Changing an Antibody One Residue at a Time Against a DUF3168 Domain Protein

The target is a DUF3168 domain-containing protein from Pseudomonas, and the sequence used here may be one domain of it.

Target sequence: MASQFDALMQQADDVLFRTFGEAGGCTYTAPGGAAAPVAVEVIVNRNAQVAGADGLFYTVQFLAELRLHQISPKRDGLLSLPDGRYRLEKPVDSDGLVERWSLLPVR

Starting antibody Fv, with each chain numbered sequentially from its own first residue: VH: EVQLQQSGADLVKPGASVKLSCTASGFTITGNLMHWVKQRPEQGLEWIGRILASDGYTKYDPKFQGKATITTDTSSNTAYLQLSSLTSEDTAVYYCASEEAPDPVGFDYWGQGTSVTVSS VL: DIQMTQSPASLSASVGETVTITCRASGNIGNELAWYQQKQGKSPQLLVYSASNLADGVPSRFSGSGSGTQYSLKINSLQPEDFGSYYCQHVYSYPFTFGGGTKLEIK

No laboratory measurements stand behind what follows: the structures and the effects on binding are all computational predictions.

The first round tests heavy-chain D55N. For this replacement, binding to the target is predicted to be much lower, so the starting design remains the reference. D55 sits in CDR-H2, where its negative side chain forms a salt bridge with the target's positively charged R87. N55 is close in size and still polar, but it carries no charge. The modelling gives no reliable placement for N55, so its new contacts can't be read. The likely reason for the drop is the missing charge, since a neutral side chain can't form a salt bridge with R87.

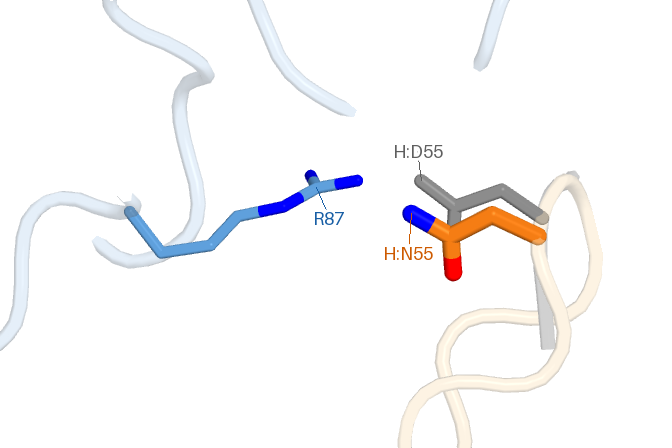
Heavy-chain D55N beside target residue R87, with the old side chain in gray, the new one in orange and the target in blue; the variant is laid onto the earlier design's pose. In every panel, a dashed line is a polar contact in that particular model; a bond that most other predictions lack is treated as absent in the text.

Next comes a neighbor in the same loop, heavy-chain S54Q. Once it is introduced, the interaction between this binder and the target is predicted to weaken, and the replacement is not kept. In the reference, the small S54 rests against the target's G32. Q54 is also polar and uncharged, but it is considerably longer. Its position is not modelled dependably, so the cause remains open. One plausible inference is size: a spot that suits serine against a glycine may not have room for glutamine.

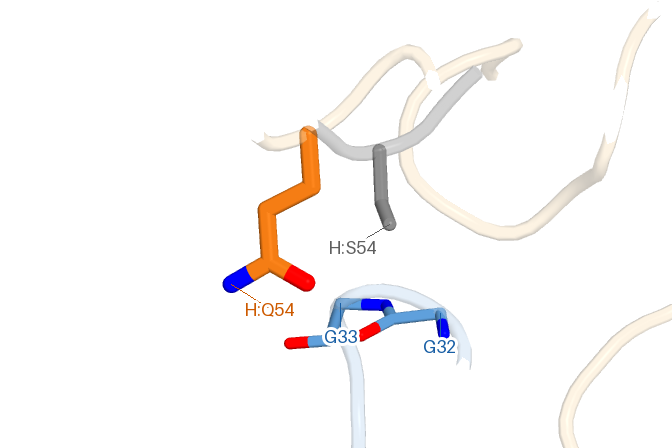
Heavy-chain S54Q, shown with target residues G32 and G33.

The third round moves to CDR-H1 with heavy-chain G31N. In our computational screen, this replacement is predicted to leave binding unchanged, so the reference stays as it is. G31 has no side chain beyond a hydrogen and makes only slight contact with the target's G32. N31 reaches a little further, brushing G32, G33 and A34, while the backbone of the adjacent heavy-chain T30 gains a hydrogen bond with the backbone of the target's G33. These additions look favorable on paper, yet no predicted benefit follows. Probably the new side-chain contacts are too light to matter much.

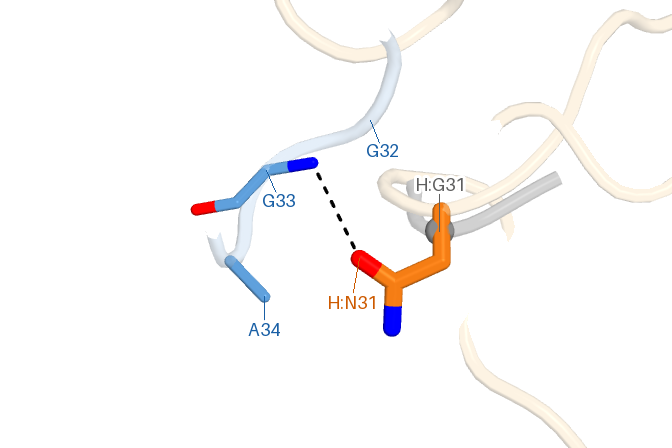
Heavy-chain G31N, shown with target residues G32, G33 and A34.

The fourth round turns to the light chain and tests Y94I in CDR-L3. The light-chain Y94I variant of this binder is predicted to bind the target less tightly than the reference, and it is set aside. Y94 does two jobs in the reference: it lies against the target's R75 and D76, and its side chain hydrogen-bonds to D76. I94 has no dependable modelled position. Even so, the chemistry offers a likely reason, because isoleucine has neither an aromatic ring nor a polar group with which to replace that hydrogen bond.

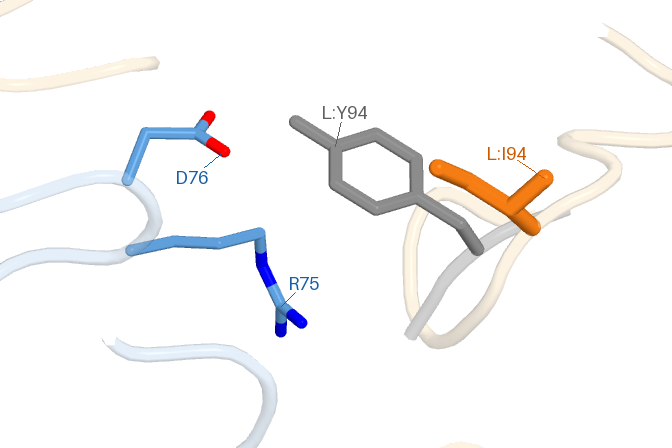
Light-chain Y94I, shown with target residues R75 and D76.

The fifth round places a large aromatic residue where there was almost nothing, with light-chain G30F in CDR-L1. G30F in the binder is likely to make a better binder than the reference, according to the prediction, so it is carried forward and the design containing it becomes the new reference. G30 has no steady contact with the target. F30 comes near the target's P91 and V92, though at this stage the contact is only light. Both target residues are nonpolar, so the likely gain is a greasy surface for them to meet. The contact is slight enough that this explanation should be held loosely.

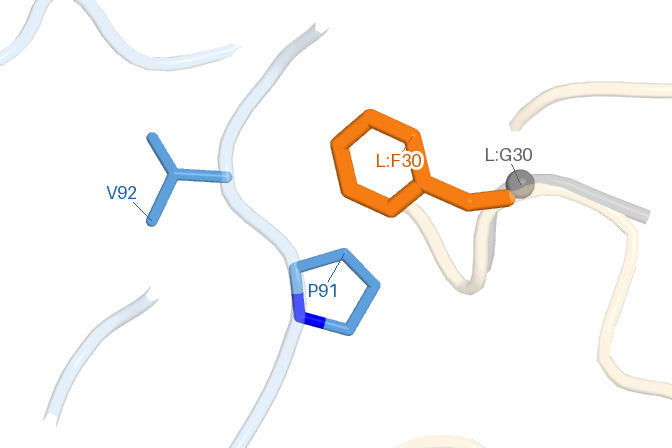
Light-chain G30F, shown with target residues P91 and V92.

With F30 in place, the sixth round returns to CDR-H1 and tests heavy-chain G31D. For this replacement, binding to the target is predicted to be steady, and the reference keeps its glycine. The light touch on the target's G32 gives way to equally light touches on G33 and A34. Elsewhere, heavy-chain P104 now packs against the target's K74. The new side chain brings a negative charge, but neither of the residues it touches is charged, which may be why the charge brings no predicted advantage.

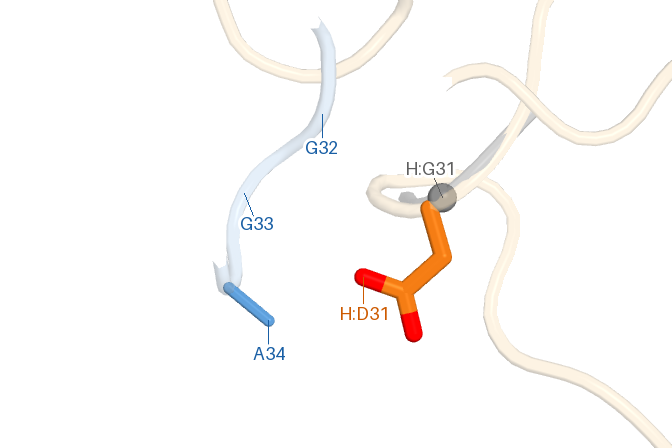
Heavy-chain G31D, shown with target residues G32, G33 and A34.

The seventh round tests light-chain V91M in CDR-L3. Once it is introduced, the interaction between this binder and the target is predicted to persist unaltered, so the reference is not changed. V91 contributes a hydrogen bond from its backbone to the target's R75, and M91 makes the same bond. This illustrates a useful distinction: when a residue's listed contact comes from its backbone, replacing the side chain can leave that contact intact. Methionine is longer and more flexible than valine, but its side chain finds no additional contact here.

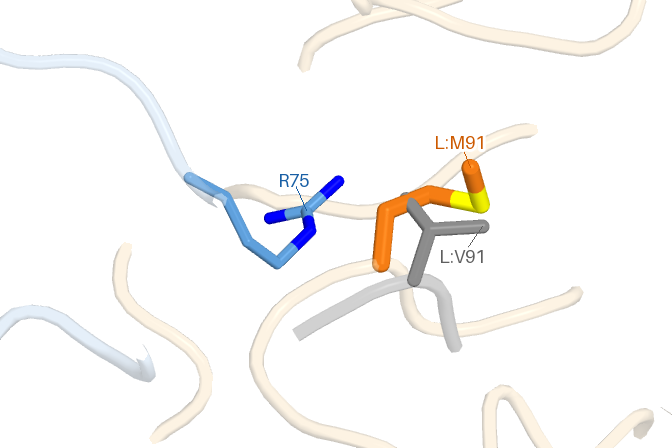
Light-chain V91M, shown with target residue R75.

One position along, the eighth round tests light-chain Y92S. In our computational screen, this replacement is predicted to weaken binding, and Y92 is retained. The tyrosine packs on the target's K90 and P91, and its side chain hydrogen-bonds to the backbone of P91. S92 only grazes R75 and P91. Serine does keep a hydroxyl group, so polarity alone is not what is missing. The more likely loss is the broad aromatic surface, together with the reach needed to make the hydrogen bond.

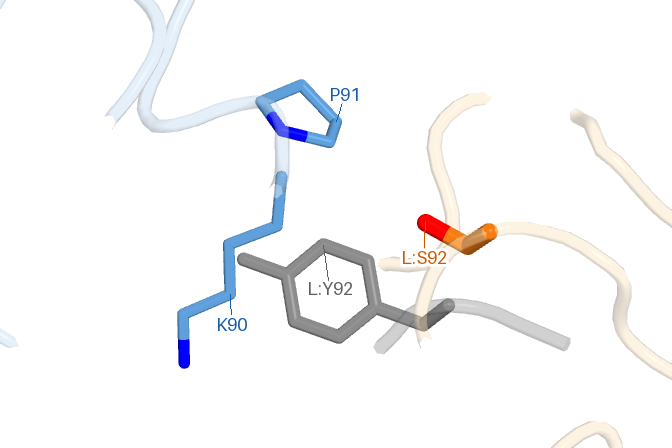
Light-chain Y92S, shown with target residues K90 and P91.

The ninth round goes back to light-chain position 91, this time with V91A. The V91A variant of this binder is predicted to bind the target about as tightly as the reference, so valine stays by default. The backbone hydrogen bond to the target's R75 is again preserved. Taken with V91M, this suggests that the side chain matters little here across a range of nonpolar sizes, from small alanine to long methionine. Neither result says what a charged or strongly polar residue would do.

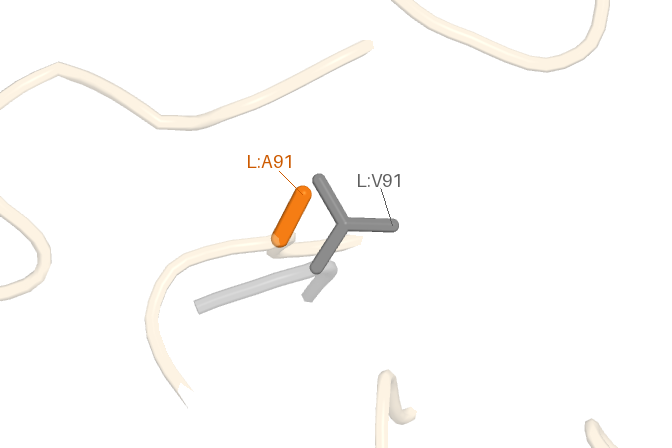
Light-chain V91A, with no target residue close enough to be drawn.

The tenth round makes a very small change in CDR-H2, heavy-chain Y57F. Y57F in the binder is likely to make a poorer binder than the reference, by prediction, and it is not adopted. Y57 packs on the target's R87, and F57 does the same. The two side chains differ by a single hydroxyl group, so that group presumably matters. The listed contacts show no hydrogen bond being lost, however, and do not themselves explain the decline.

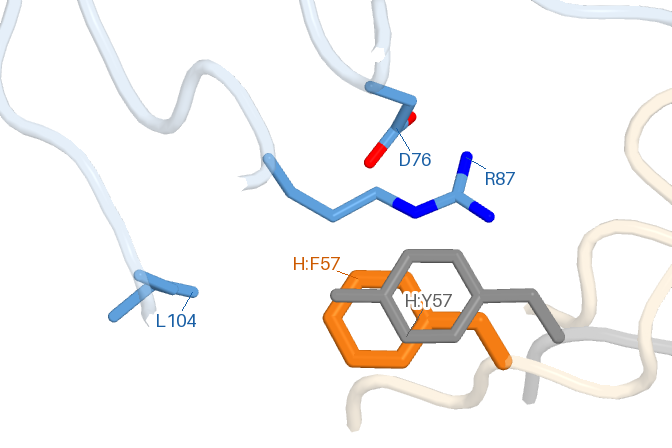
Heavy-chain Y57F, shown with target residues D76, R87 and L104.

The eleventh round tests heavy-chain P102I in CDR-H3. For this replacement, binding to the target is predicted to be steady, so P102 remains in the reference. P102 lightly touches the target's P31 and K74, and I102 adds an equally light touch on A30. More changes appear around it. Heavy-chain Y57 gains packing on the target's D76, while the salt bridge from heavy-chain D103 to K74 and the packing of light-chain F96 on R75 both disappear. Gains and losses may offset one another, but the contacts don't settle the matter.

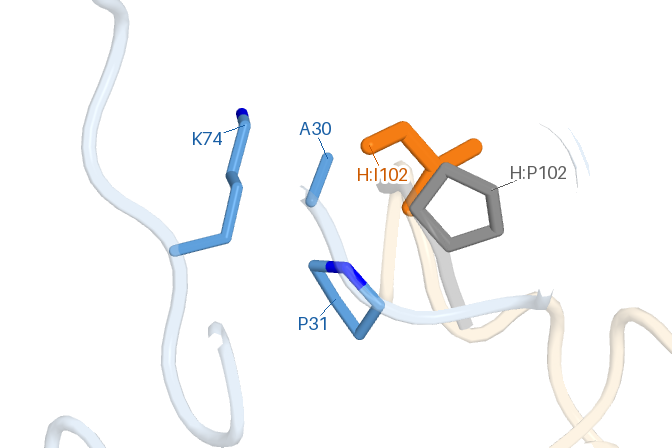
Heavy-chain P102I, shown with target residues A30, P31 and K74.

The twelfth round tests light-chain S93L in CDR-L3. Once it is introduced, the interaction between this binder and the target is predicted to weaken, and the serine is kept. S93 packs on the target's K90. L93 is bulkier and nonpolar, and the modelling does not place it reliably. A reasonable inference is that a small polar residue suits the neighborhood of a charged lysine better than a larger greasy one, although this single replacement cannot separate the effect of size from that of polarity.

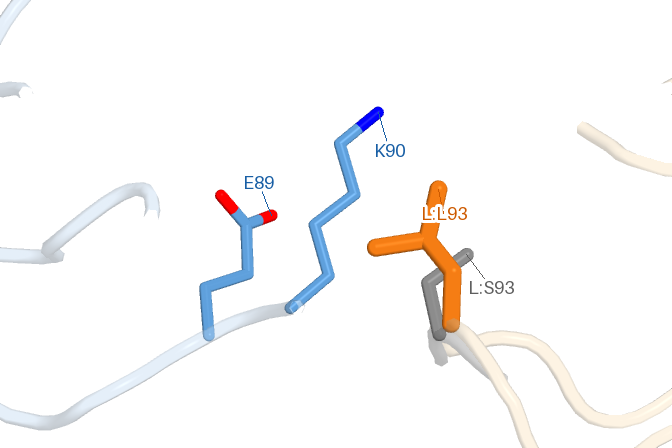
Light-chain S93L, shown with target residues E89 and K90.

The thirteenth round tests heavy-chain T30V in CDR-H1. In our computational screen, this replacement is predicted to leave binding unchanged, and the reference keeps its threonine. Valine is close to threonine in size but has no hydroxyl group. Before and after, residue 30 only brushes the target's G32. With so little contact at stake, losing the polar group probably costs nothing noticeable.

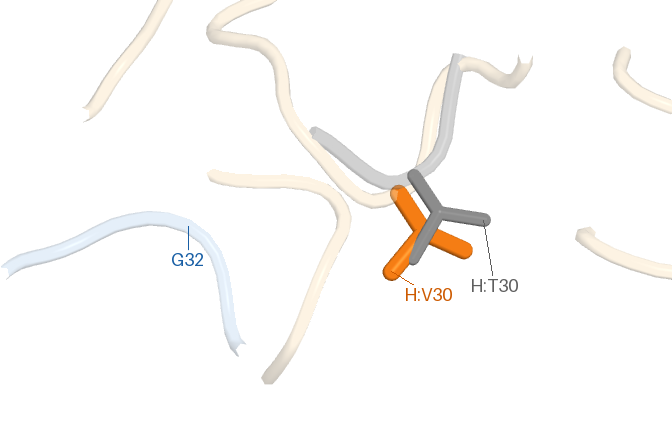
Heavy-chain T30V, shown with target residue G32.

The fourteenth round tests heavy-chain D103S in CDR-H3. The D103S variant of this binder is predicted to bind the target less tightly than the reference, so D103 stays. D103 forms a salt bridge with the target's positively charged K74, whereas S103 has no steady contact with the target at all. Loss of the charge pairing is the natural inference. It carries some doubt, because the P102I model also lacks this salt bridge and yet is predicted to bind about as well as the reference.

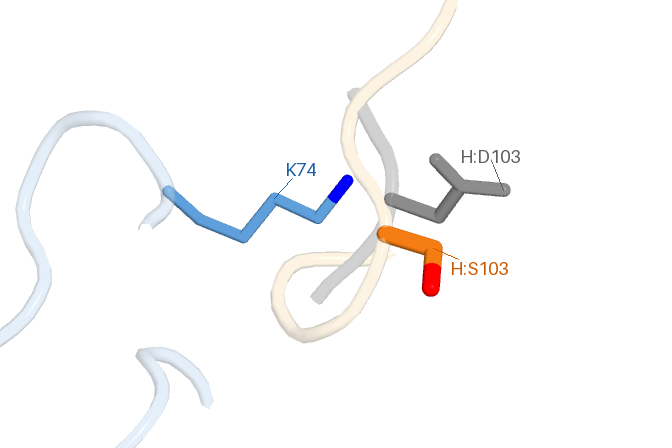
Heavy-chain D103S, shown with target residue K74.

The fifteenth round tests heavy-chain L52P in CDR-H2. L52P in the binder is likely to make a poorer binder than the reference, by prediction, and it is not carried forward. L52 lightly touches the target's P31, G32 and R87, while P52 keeps only the touch on R87. Heavy-chain S54 also loses its packing on G32, and heavy-chain R50 ends up near R87, placing two positive charges close together. In CDR-H3, P102 gains packing on the target's A30 and P104 on P31. The likeliest reason for the decline is that these gains do not make up for the disturbance within CDR-H2.

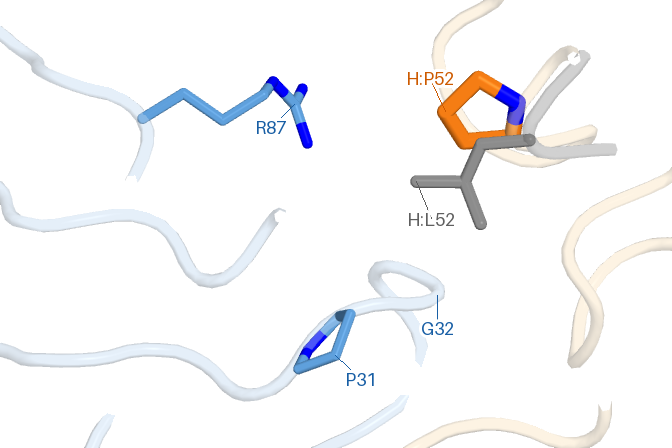
Heavy-chain L52P, shown with target residues P31, G32 and R87.

The sixteenth round revisits heavy-chain position 55 with D55L. For this replacement, binding to the target is predicted to be much lower, and the aspartate is retained. The salt bridge from D55 to the target's R87 is again what is at stake, and L55 has no dependable modelled position. Asparagine was polar and leucine is greasy, yet both come with a large predicted loss. What they share is the absence of a negative charge, which makes charge the most economical explanation.

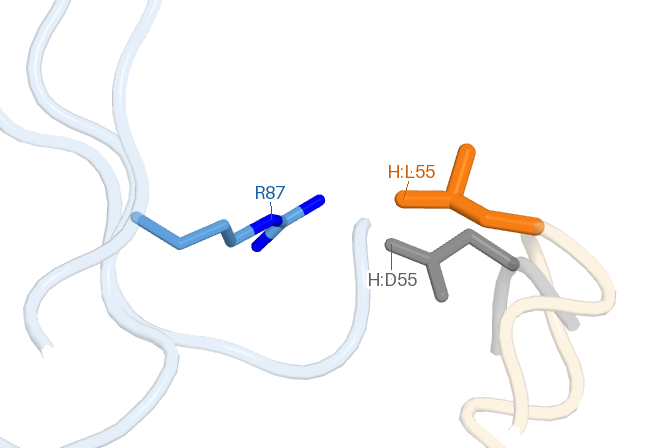
Heavy-chain D55L, shown with target residue R87.

The seventeenth round tests light-chain F96L in CDR-L3. Once it is introduced, the interaction between this binder and the target is predicted to strengthen greatly, so F96L joins G30F in the new reference. Residue 96 itself packs on the target's R75 both before and after. The differences lie around it: heavy-chain P104 now packs on K74 and makes a backbone hydrogen bond to R75, and light-chain F30 packs more firmly on V92. Perhaps the smaller leucine lets its neighbors settle closer to the target, but that is an inference.

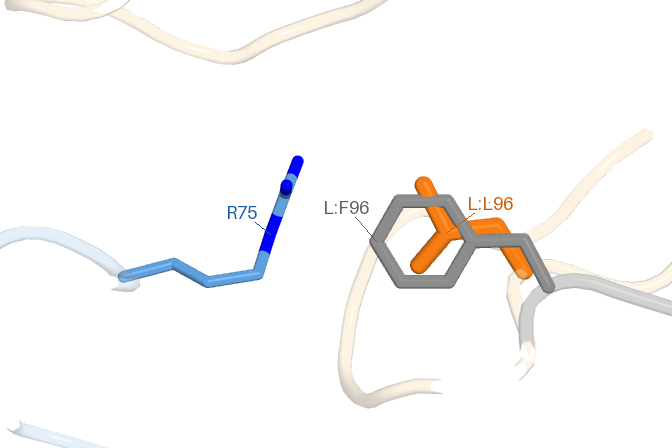
Light-chain F96L, shown with target residue R75.

The best design by prediction therefore carries two replacements, light-chain G30F and light-chain F96L, and is expected to bind far more strongly than the starting antibody. Its modelled interface is only moderately certain.

Final antibody Fv: VH: EVQLQQSGADLVKPGASVKLSCTASGFTITGNLMHWVKQRPEQGLEWIGRILASDGYTKYDPKFQGKATITTDTSSNTAYLQLSSLTSEDTAVYYCASEEAPDPVGFDYWGQGTSVTVSS VL: DIQMTQSPASLSASVGETVTITCRASGNIFNELAWYQQKQGKSPQLLVYSASNLADGVPSRFSGSGSGTQYSLKINSLQPEDFGSYYCQHVYSYPLTFGGGTKLEIK

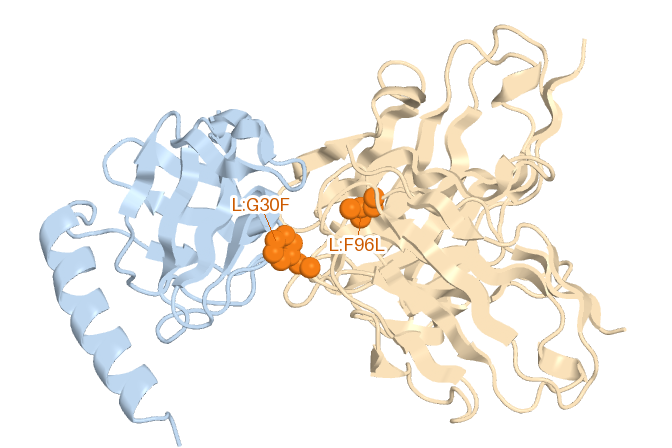
The whole final complex, with the target in pale blue, the binder in pale orange and the side chains that differ from the start as orange spheres.

What the predictions favor on this target is, first, charge matched to charge. The site is rich in positive residues, and an acid at heavy-chain position 55, facing R87, is the clearest requirement, since both neutral replacements bring a large predicted loss. An acid at heavy-chain 103, facing K74, is also favored, though less certainly. In the final model, heavy-chain R50 pairs with the target's D76 and heavy-chain E99 with R75. Neither was varied, so keeping them is sensible rather than proven.

Second, the predictions favor tyrosines that combine an aromatic face with a polar group. Light-chain Y92 and Y94 cover K90, P91, R75 and D76 while also hydrogen-bonding, and their smaller or purely greasy replacements are predicted to do worse. At heavy-chain 57, even phenylalanine falls short of tyrosine.

Third, size needs to suit the spot. Small serines are favored at heavy-chain 54, beside G32, and at light-chain 93, beside K90, while leucine is preferred to proline at heavy-chain 52. An aromatic residue at light-chain 30 is favored near P91 and V92, and leucine is favored over phenylalanine at light-chain 96, where the benefit seems to come through neighboring residues.

Heavy-chain 30, 31 and 102 and light-chain 91 tolerate the replacements tried, with little predicted effect. The things to avoid are removing the acid that faces R87, trimming the light-chain tyrosines, and putting longer or bulkier side chains where the small serines sit.